The target is a bacterial toxin of the BrnT family, and the binder is a nanobody of 114 residues.

Target sequence: MKIDDFMWLPTIVEKLDSKHGVSPEEAEEVFFNKPRFLFVETGLHADEDVYSASGRTNSGRYMVVFFIRKESNTALIISARDMDRKERKRYERK

Starting nanobody: QVQLVESGGGLVQVGGSLRLSCVVSGSIFVALIMGWYRQAPGKRREMVADIDLLGSTKYAGSVKGRFTISRDNAKKTSYLQMNNVKPEDTGVYYCRLEFRDDYWGQGTQVTVSS

Here is the predicted structure of the unmutated complex.
């Protein structure tokens, strides 16, 4: 999977900042720092399937980013959080 | 048109167990986080537990080790298993769903009696 562009909704930007202390820039960095992609859930319509990207920010923060894959290698980011301990261990082994 | 319907509330004895369920109905894009909050009389509504799409959970310190949240994504349902209940667990339990907006159920009463 290749992702090289992003879409943001203002309400999501606000929630990530207030609830997780995550900026749009940090979430986007995950996609360029050895991301591991996982299919998570089928969407209501075609091209609304949910994926996760697991990776690190440029500062080394371990994150999971949830997104919908749109056309033209674009991710509509819908949530982001720190990896939990199990997720970090799994990510580091590969 | 999203509706959250809680069930399983009621009376339970101290040290007992109770299982709450919340079914999401209507047209929702994605249920990113499903959770449970509670409110005792005269107190603020507080988070009890949440669970995301990948199964990552968070719990309030007062319920860790006693309550377990789980979800069934195919049924759009979350469950709160309440074990070893205490008097301070009494309150109205609200199902919560997070995506772009927050969605709440109407609440179900849990009463812990000795």
């Amino acid at each position: 999977m290749k992702i090289d562009d992003f879409m943001w909704l203002p309400t999501i930007v606000e929630k990530l900042d207030s609830k997780h202390g995550v900026s749009p820039e940090e979430a986007e960095e995950v996609f360029f720092n050895k991301p591991r992609f996982l299919f998570v859930e089928t969407g209501l319509h075609a091209d609304e399937d949910v994926y996760s990207a697991s990776g690190r920010t440029n500062s080394g923060r371990y994150m999971v980013v949830f997104f919908i894959r749109k056309e033209s290698n674009t991710a509509l980011i819908i949530s982001a959080r720190d990896m939990d301990r199990k997720e970090r261990k799994r990510y580091e082994r590969k | 048109q999203v509706q959250l319907v809680e069930s399983g509330g009621g009376l339970v004895q101290v040290g007992g167990s109770l299982r709450l369920s919340c079914v999401v109905s209507g047209s929702i894009f994605v249920a990113l986080i499903m959770g449970w909050y509670r409110q005792a009389p005269g107190k603020r509504r507080e988070m009890v537990a949440d669970i995301d799409l990948l199964g990552s959970t968070k719990y309030a310190g007062s319920v860790k080790g006693r309550f377990t949240i789980s979800r069934d994504n195919a049924k759009k349902t979350s469950y709160l298993q309440m074990n070893n209940v205490k008097p301070e667990d009494t309150g109205v339990y609200y199902c919560r769903l997070e995506f772009r907006d927050d969605y709440w159920g109407q609440g179900t009463q849990v009463t812990v009696s000795s």

The site centres on a sheet of the target that exposes the hydrophobic residues V40, V50, F66, I68 and I78. Around them lie a helix bearing K15 and K19, a loop containing T42, G43, L44 and E48, and a charged patch formed by R81, D84 and E87. Residues are numbered sequentially along each chain, not by an antibody scheme. All structures and binding outcomes described here are computed rather than measured. Each variant is made from the running best, initially the starting nanobody, and compared with it.

The first variant carries F29W in CDR1 and S56N in CDR2, and its predicted binding worsens. Beforehand, the binder's F29 rests against the target's E48 and I68, while its S56 hydrogen-bonds to the target's D84. The variant cannot be placed reliably, so whether either larger side chain disrupts these contacts is unclear. Neither edit is kept.

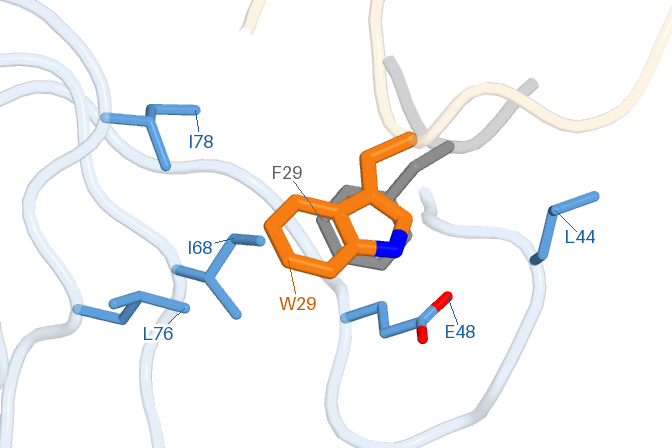
The F29W edit near target residues L44, E48 and I68, with the old side chain in gray, the new one in orange and the target's residues in blue. Only one of the repeated predictions is pictured each time, with dashes for its possible hydrogen bonds; the description keeps to bonds found in a majority of the models.

Compared with the running best, F29S and V30I in CDR1, together with R100L in CDR3, produce tighter predicted binding. The small S29 lies against the target's L44 and hydrogen-bonds to its backbone. I30 keeps valine's contact with the target's V50 and also reaches T42 and G43. L100 meets the target's I78, giving up arginine's contact with L9 and backbone hydrogen bond to K15. Elsewhere, the binder's L32 gains the target's F66, and its F99 loses a backbone bond to K15. A closer fit to the loop and sheet may outweigh the lost bonds, though no edit can be credited alone. All three are carried forward.

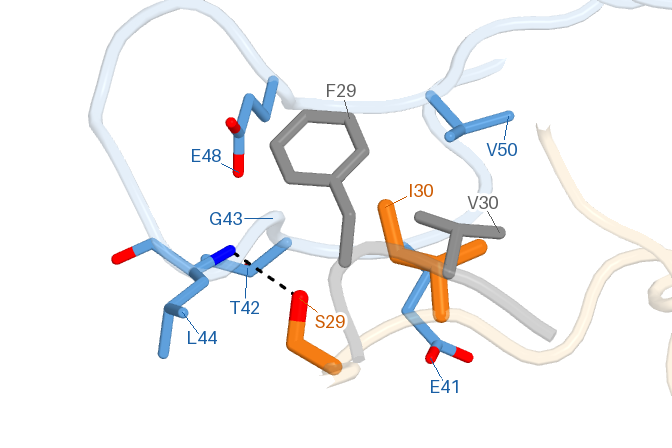
F29S and V30I beside target residues T42, G43, L44 and V50, with the old binder laid onto the new pose.

Put simply, S27D, L54I and F99I are predicted to make this binder stick far less tightly. The binder's S27 only grazes the target's L44, but L54 covers the target's V40 and F66, and F99 covers I68 and I78. Isoleucine is also hydrophobic, yet it branches close to the backbone and may fit these surfaces poorly. With no dependable model of the new complex, that remains conjecture, and the edits are dropped.

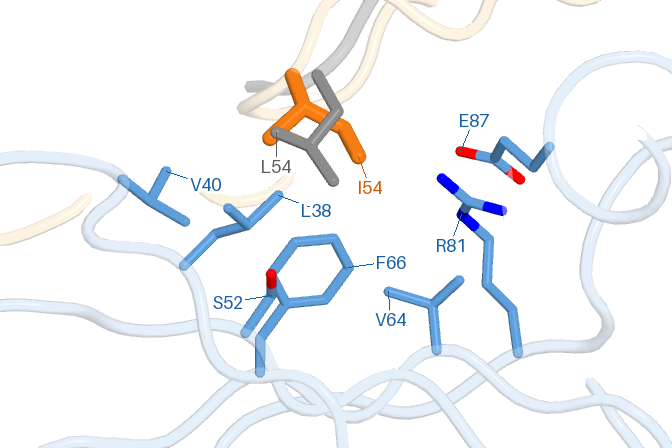
L54I among target residues L38, V40, V64 and F66.

With S56H and D101Q, predicted binding improves greatly. H56 lies against the target's R81 and D84, which the serine now merely brushes, whereas binder position 101 has no lasting contact before or after. CDR3 nevertheless engages more fully: F99 adds the target's V50, L100 meets I68, and D102 forms a salt bridge with K15, although E98 no longer rests against that lysine. Either the histidine's broader surface or an indirect effect on CDR3 could be responsible. Both edits enter the running best.

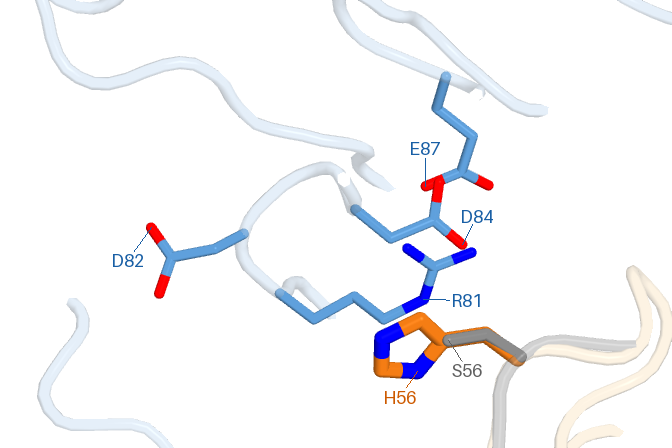
S56H beside target residues R81, D82, D84 and E87.

The combination of D50P, K58Q and F99V produces much looser predicted binding and is discarded. In the running best, the binder's D50 pairs with the target's K19, its K58 skims H20, and its F99 spans V50, I68 and I78. Proline removes a complementary charge and may distort the backbone, while valine has much less reach than phenylalanine. Both are plausible costs, but the variant's placement is too uncertain to show either.

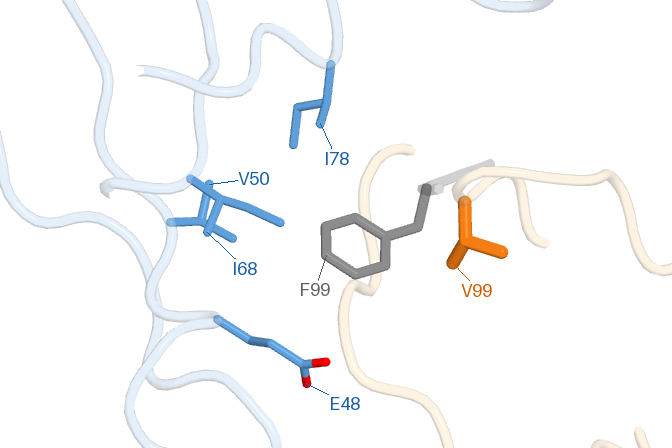
F99V near target residues V50, I68 and I78.

D52S, H56S and E98Y together are expected to make the binder stick less tightly, and they are not retained. The nanobody adopts a different pose. Its position 52 leaves the target's F66 and a salt bridge with R81 for L44 and E48, and position 56 leaves R81 and D84 for H45 and E48. Y98 hydrogen-bonds to the target's E41, where glutamate had paired with K15 and K19. Removing acids from opposite the target's basic residues may be what unsettles the original orientation.

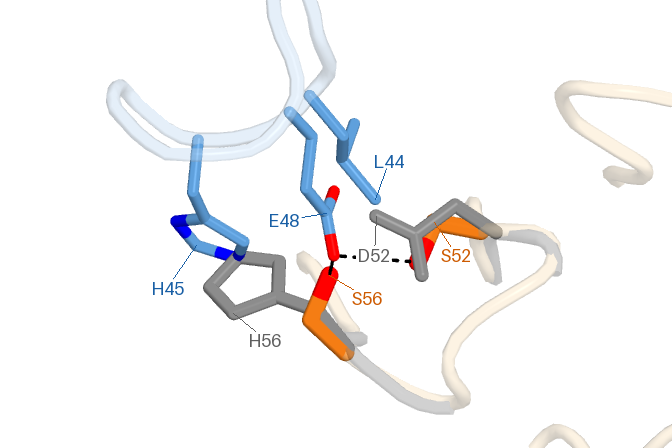
H56S and D52S near target residues L44, H45 and E48, with the old binder laid onto the new pose.

For S29D with D52S, predicted binding holds at about the same level. The pose again differs: binder position 29 moves from the target's L44 and E48 to hydrogen-bond with K15, H20 and S79, while S52 trades F66 and R81 for L44 and E48. The new contacts may compensate for the old, so D52 appears to support one orientation without being indispensable to predicted binding. The running best stands.

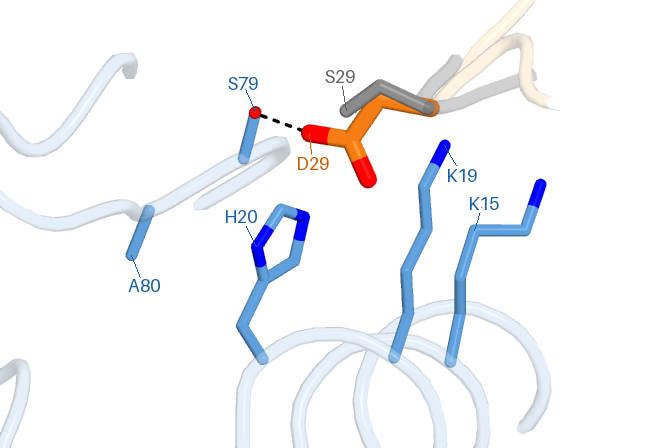
S29D near target residues K15, H20 and S79, with the old binder laid onto the new pose.

Against the running best, A31L and F99Y produce tighter predicted binding, and both are adopted. Binder position 31 has no persistent target contact as either residue. Y99 keeps an aromatic ring on the target's I68 and I78 but no longer covers V50, and the binder's S29 gains a hydrogen bond to the backbone of the target's T42. A subtle reseating of CDR1 is possible, but the contacts do not reveal which edit helps.

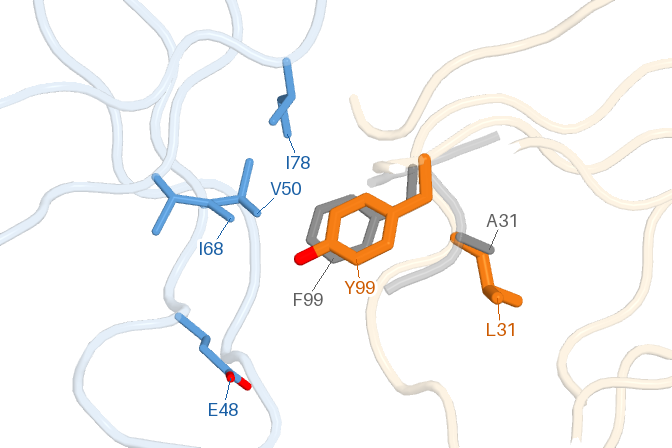
F99Y and A31L, shown with target residues E48, V50, I68 and I78.

L32V and D52Y are predicted to make the binder stick far less tightly. The binder's L32 bridges the target's F66 and I78, and its D52 touches F66 while pairing with R81. Valine would shorten the former, and tyrosine would replace the latter's charge with a bulky ring. No trustworthy pose emerges to test these explanations, and the pair is rejected.

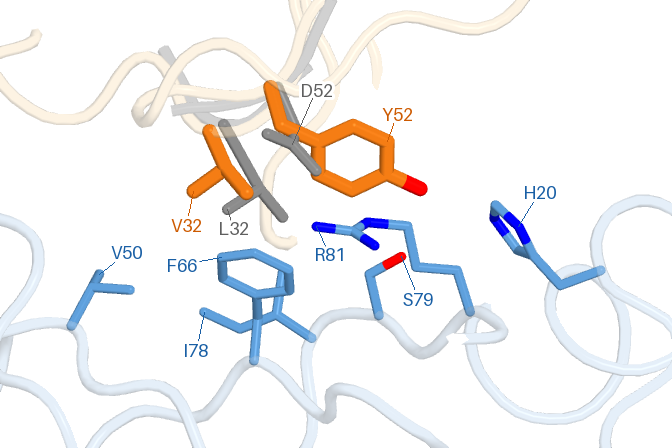
D52Y and L32V near target residues F66, I78 and R81.

When I30L is combined with Y99M, predicted binding worsens sharply, and neither is kept. L30 retains the target's E41, G43 and V50 and adds E48. M99 keeps I78 but loses I68, and the binder's S29 loses its bond to the target's T42. Although the binder's L100 picks up the target's L9 and I78, the result suggests that a flexible chain substitutes poorly for the ring at 99, or that the branching at 30 matters.

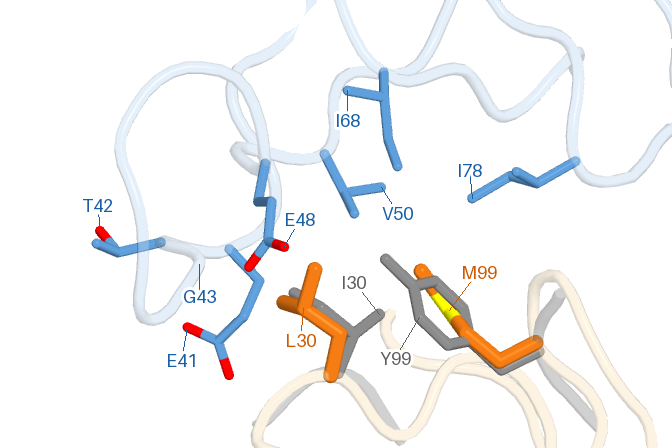
I30L and Y99M with target residues E41, G43, V50, I68 and I78.

The CDR3 edits E98S and L100G produce much looser predicted binding and are set aside. S98 offers a hydrogen bond to the target's K15 in place of salt bridges with K15 and K19. G100 bonds through its backbone to the target's T11 but lacks leucine's light hydrophobic contacts. The binder also loses the salt bridge from D50, and CDR1's contacts with the target's E41 and T42, while its R96 comes near the like-charged K15. Poorer charge matching along the helix probably contributes, perhaps with added flexibility from glycine.

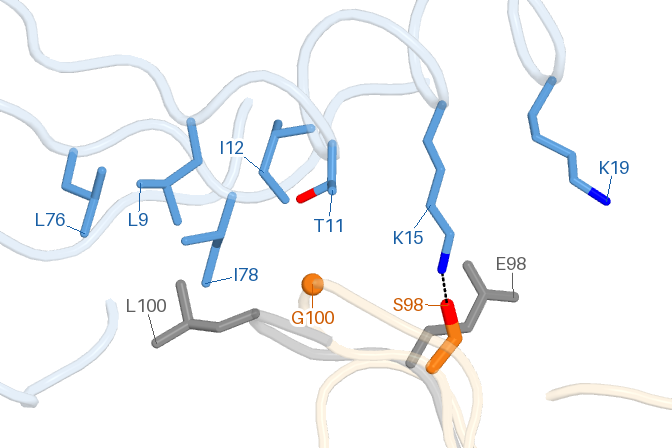
L100G and E98S near target residues T11, I12, K15 and K19.

On its own, L54R is expected to make the binder stick less tightly. The arginine leaves the target's V40, touches its V64 and F66, hydrogen-bonds to its S52 and S54, and forms a salt bridge with E87. It also brings positive charge close to the target's R81 and R90. Repulsion and the cost of stripping water from a charged group plausibly outweigh the new polar bonds, so leucine stays.

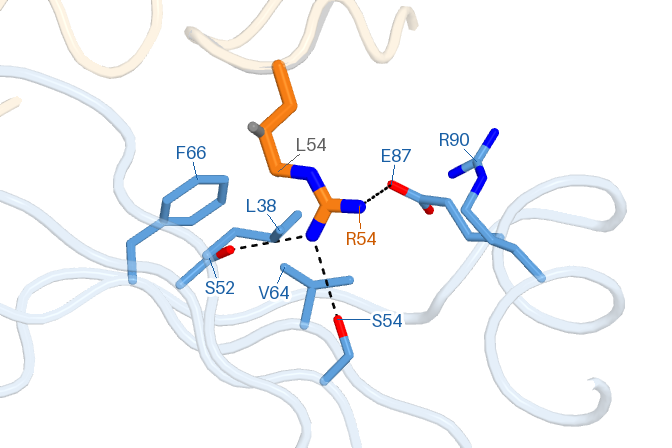
L54R among target residues S52, V64, F66, E87 and R90.

With the reversion H56S alone, predicted binding holds. Serine hydrogen-bonds to the target's D84 instead of lying against R81 and D84, and the binder's L100 gains the target's I78. Histidine is therefore dispensable in this background, which hints that D101Q mattered in the earlier gain, although the designs differ elsewhere. The running best keeps H56.

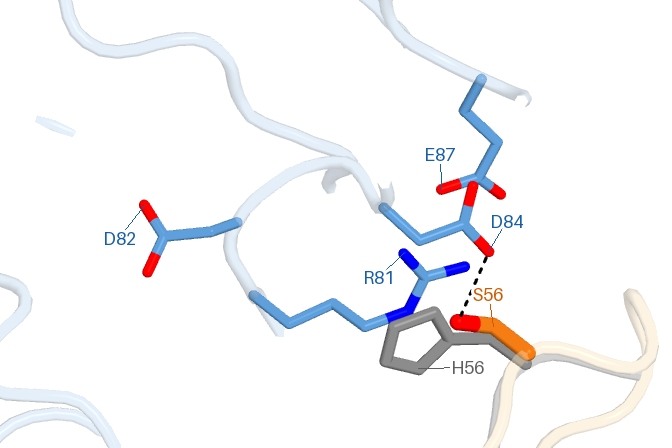
H56S beside target residues R81 and D84.

Relative to the running best, S27G, I33L and L53D produce far looser predicted binding. G27 makes only glancing contacts, as serine did, and L33 meets the target's K19. D53 exchanges hydrophobic contact with the target's V40 for a salt bridge with R81. The pose shifts, and the binder's S29 loses its hold on the target's T42 and L44 as V2 and I28 move against L44. The new salt bridge may pull the binder out of its favorable seating, and the edits are dropped.

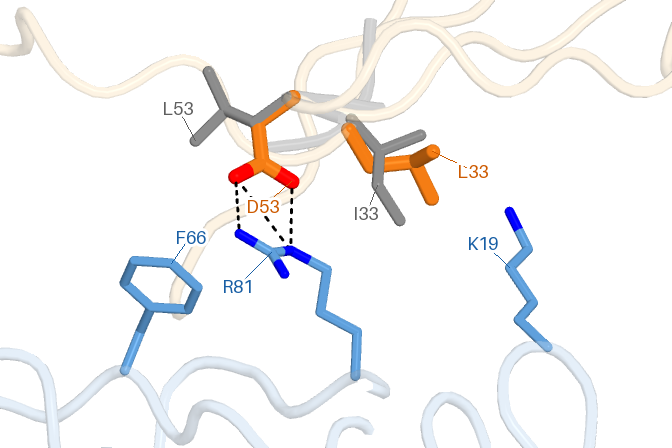
L53D and I33L near target residues K19, F66 and R81, with the old binder laid onto the new pose.

S29D and Y99R are predicted to make the binder stick far less tightly, and they too are discarded. D29 keeps the backbone bond to the target's L44 but loses that to T42 and sits near the like-charged E48. R99 abandons the target's I68 and I78 and only brushes I12 and K15, while the binder's I30 loses the target's E41. Since D29 was tolerated earlier, albeit in another pose, the lost ring may be the greater cost.

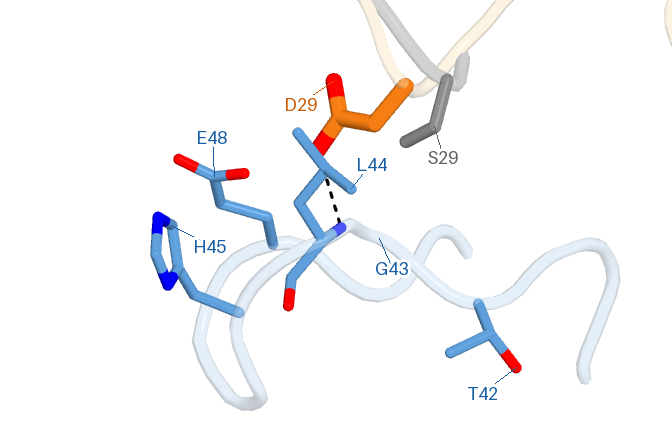
S29D beside target residues T42, G43, L44 and E48.

For the single edit S29K, predicted binding improves. Lysine gives up serine's contacts with the target's L44 but keeps a hydrogen bond to the T42 backbone and lies along that residue. Its positive charge may also suit the neighborhood of the target's E41 and E48, although no salt bridge appears. This edit is carried forward.

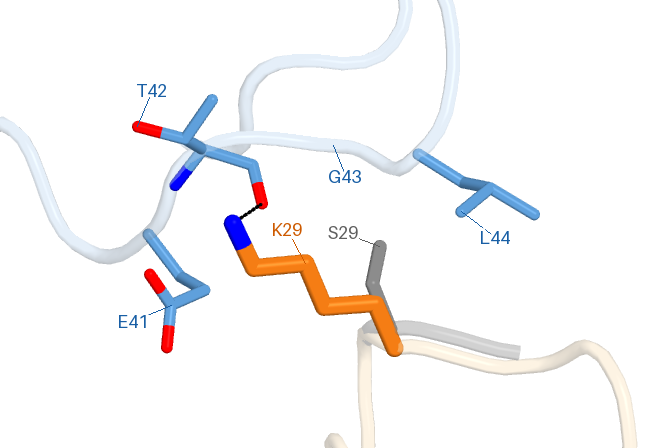
S29K beside target residues E41, T42, G43 and L44.

Finally, R96K with Y99A produces much looser predicted binding. K96 has no lasting target contact, removing arginine's close approach to the like-charged K19. A99, however, cannot reach the target's I68 and I78, and the binder's L100 also loses I68. The binder's I30 moves from the target's E41 to I68, and its K29 gains G43. Uncovering the hydrophobic patch probably outweighs any electrostatic relief, and the running best is unchanged.

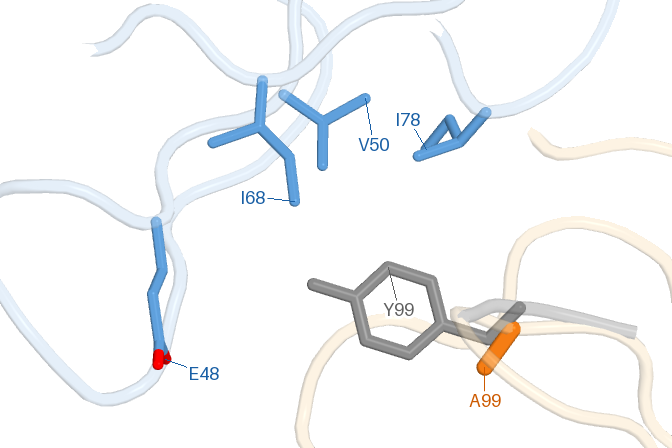
Y99A near target residues V50, I68 and I78.

The best design overall carries F29K, V30I, A31L, S56H, F99Y, R100L and D101Q relative to the start. Its predicted binding is far better, and its interface is modelled with confidence.

Final nanobody: QVQLVESGGGLVQVGGSLRLSCVVSGSIKILLIMGWYRQAPGKRREMVADIDLLGHTKYAGSVKGRFTISRDNAKKTSYLQMNNVKPEDTGVYYCRLEYLQDYWGQGTQVTVSS

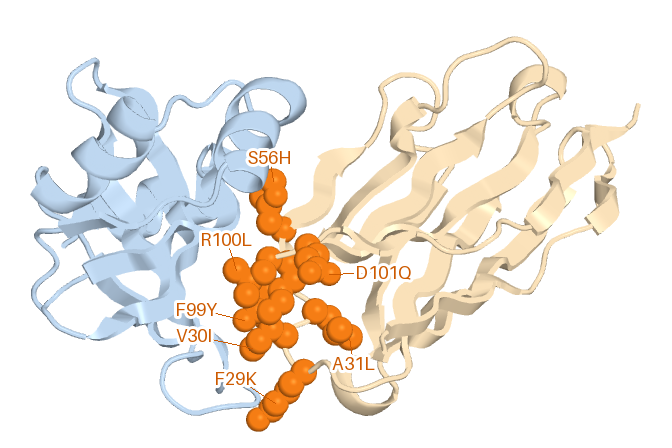
The whole final complex, with the target in pale blue, the binder in pale orange and the side chains that differ from the start as orange spheres.

The predictions favor a binder that covers the target's sheet with well-fitted hydrophobic side chains: isoleucine at 30 over V50, leucines at 32, 53 and 54 over V40, F66 and I78, and an aromatic residue at 99 over I68 and I78, supported by leucine at 100. Every variant lacking the ring at 99 fares far worse, although each also carries other edits.

At the rim, the predictions favor acids at binder positions 50, 98 and 102 facing the target's K15 and K19, and at 52 facing R81 in this pose. Lysine is preferred to serine at 29, against the target's T42, while 56 accepts histidine or serine. The binder's L31 and Q101 accompany gains without steady contacts of their own. The changes to avoid are those that shrink the hydrophobic side chains, strip the acids facing the helix, or put charge at 53, 54 or 99, even where that charge finds a salt-bridge partner.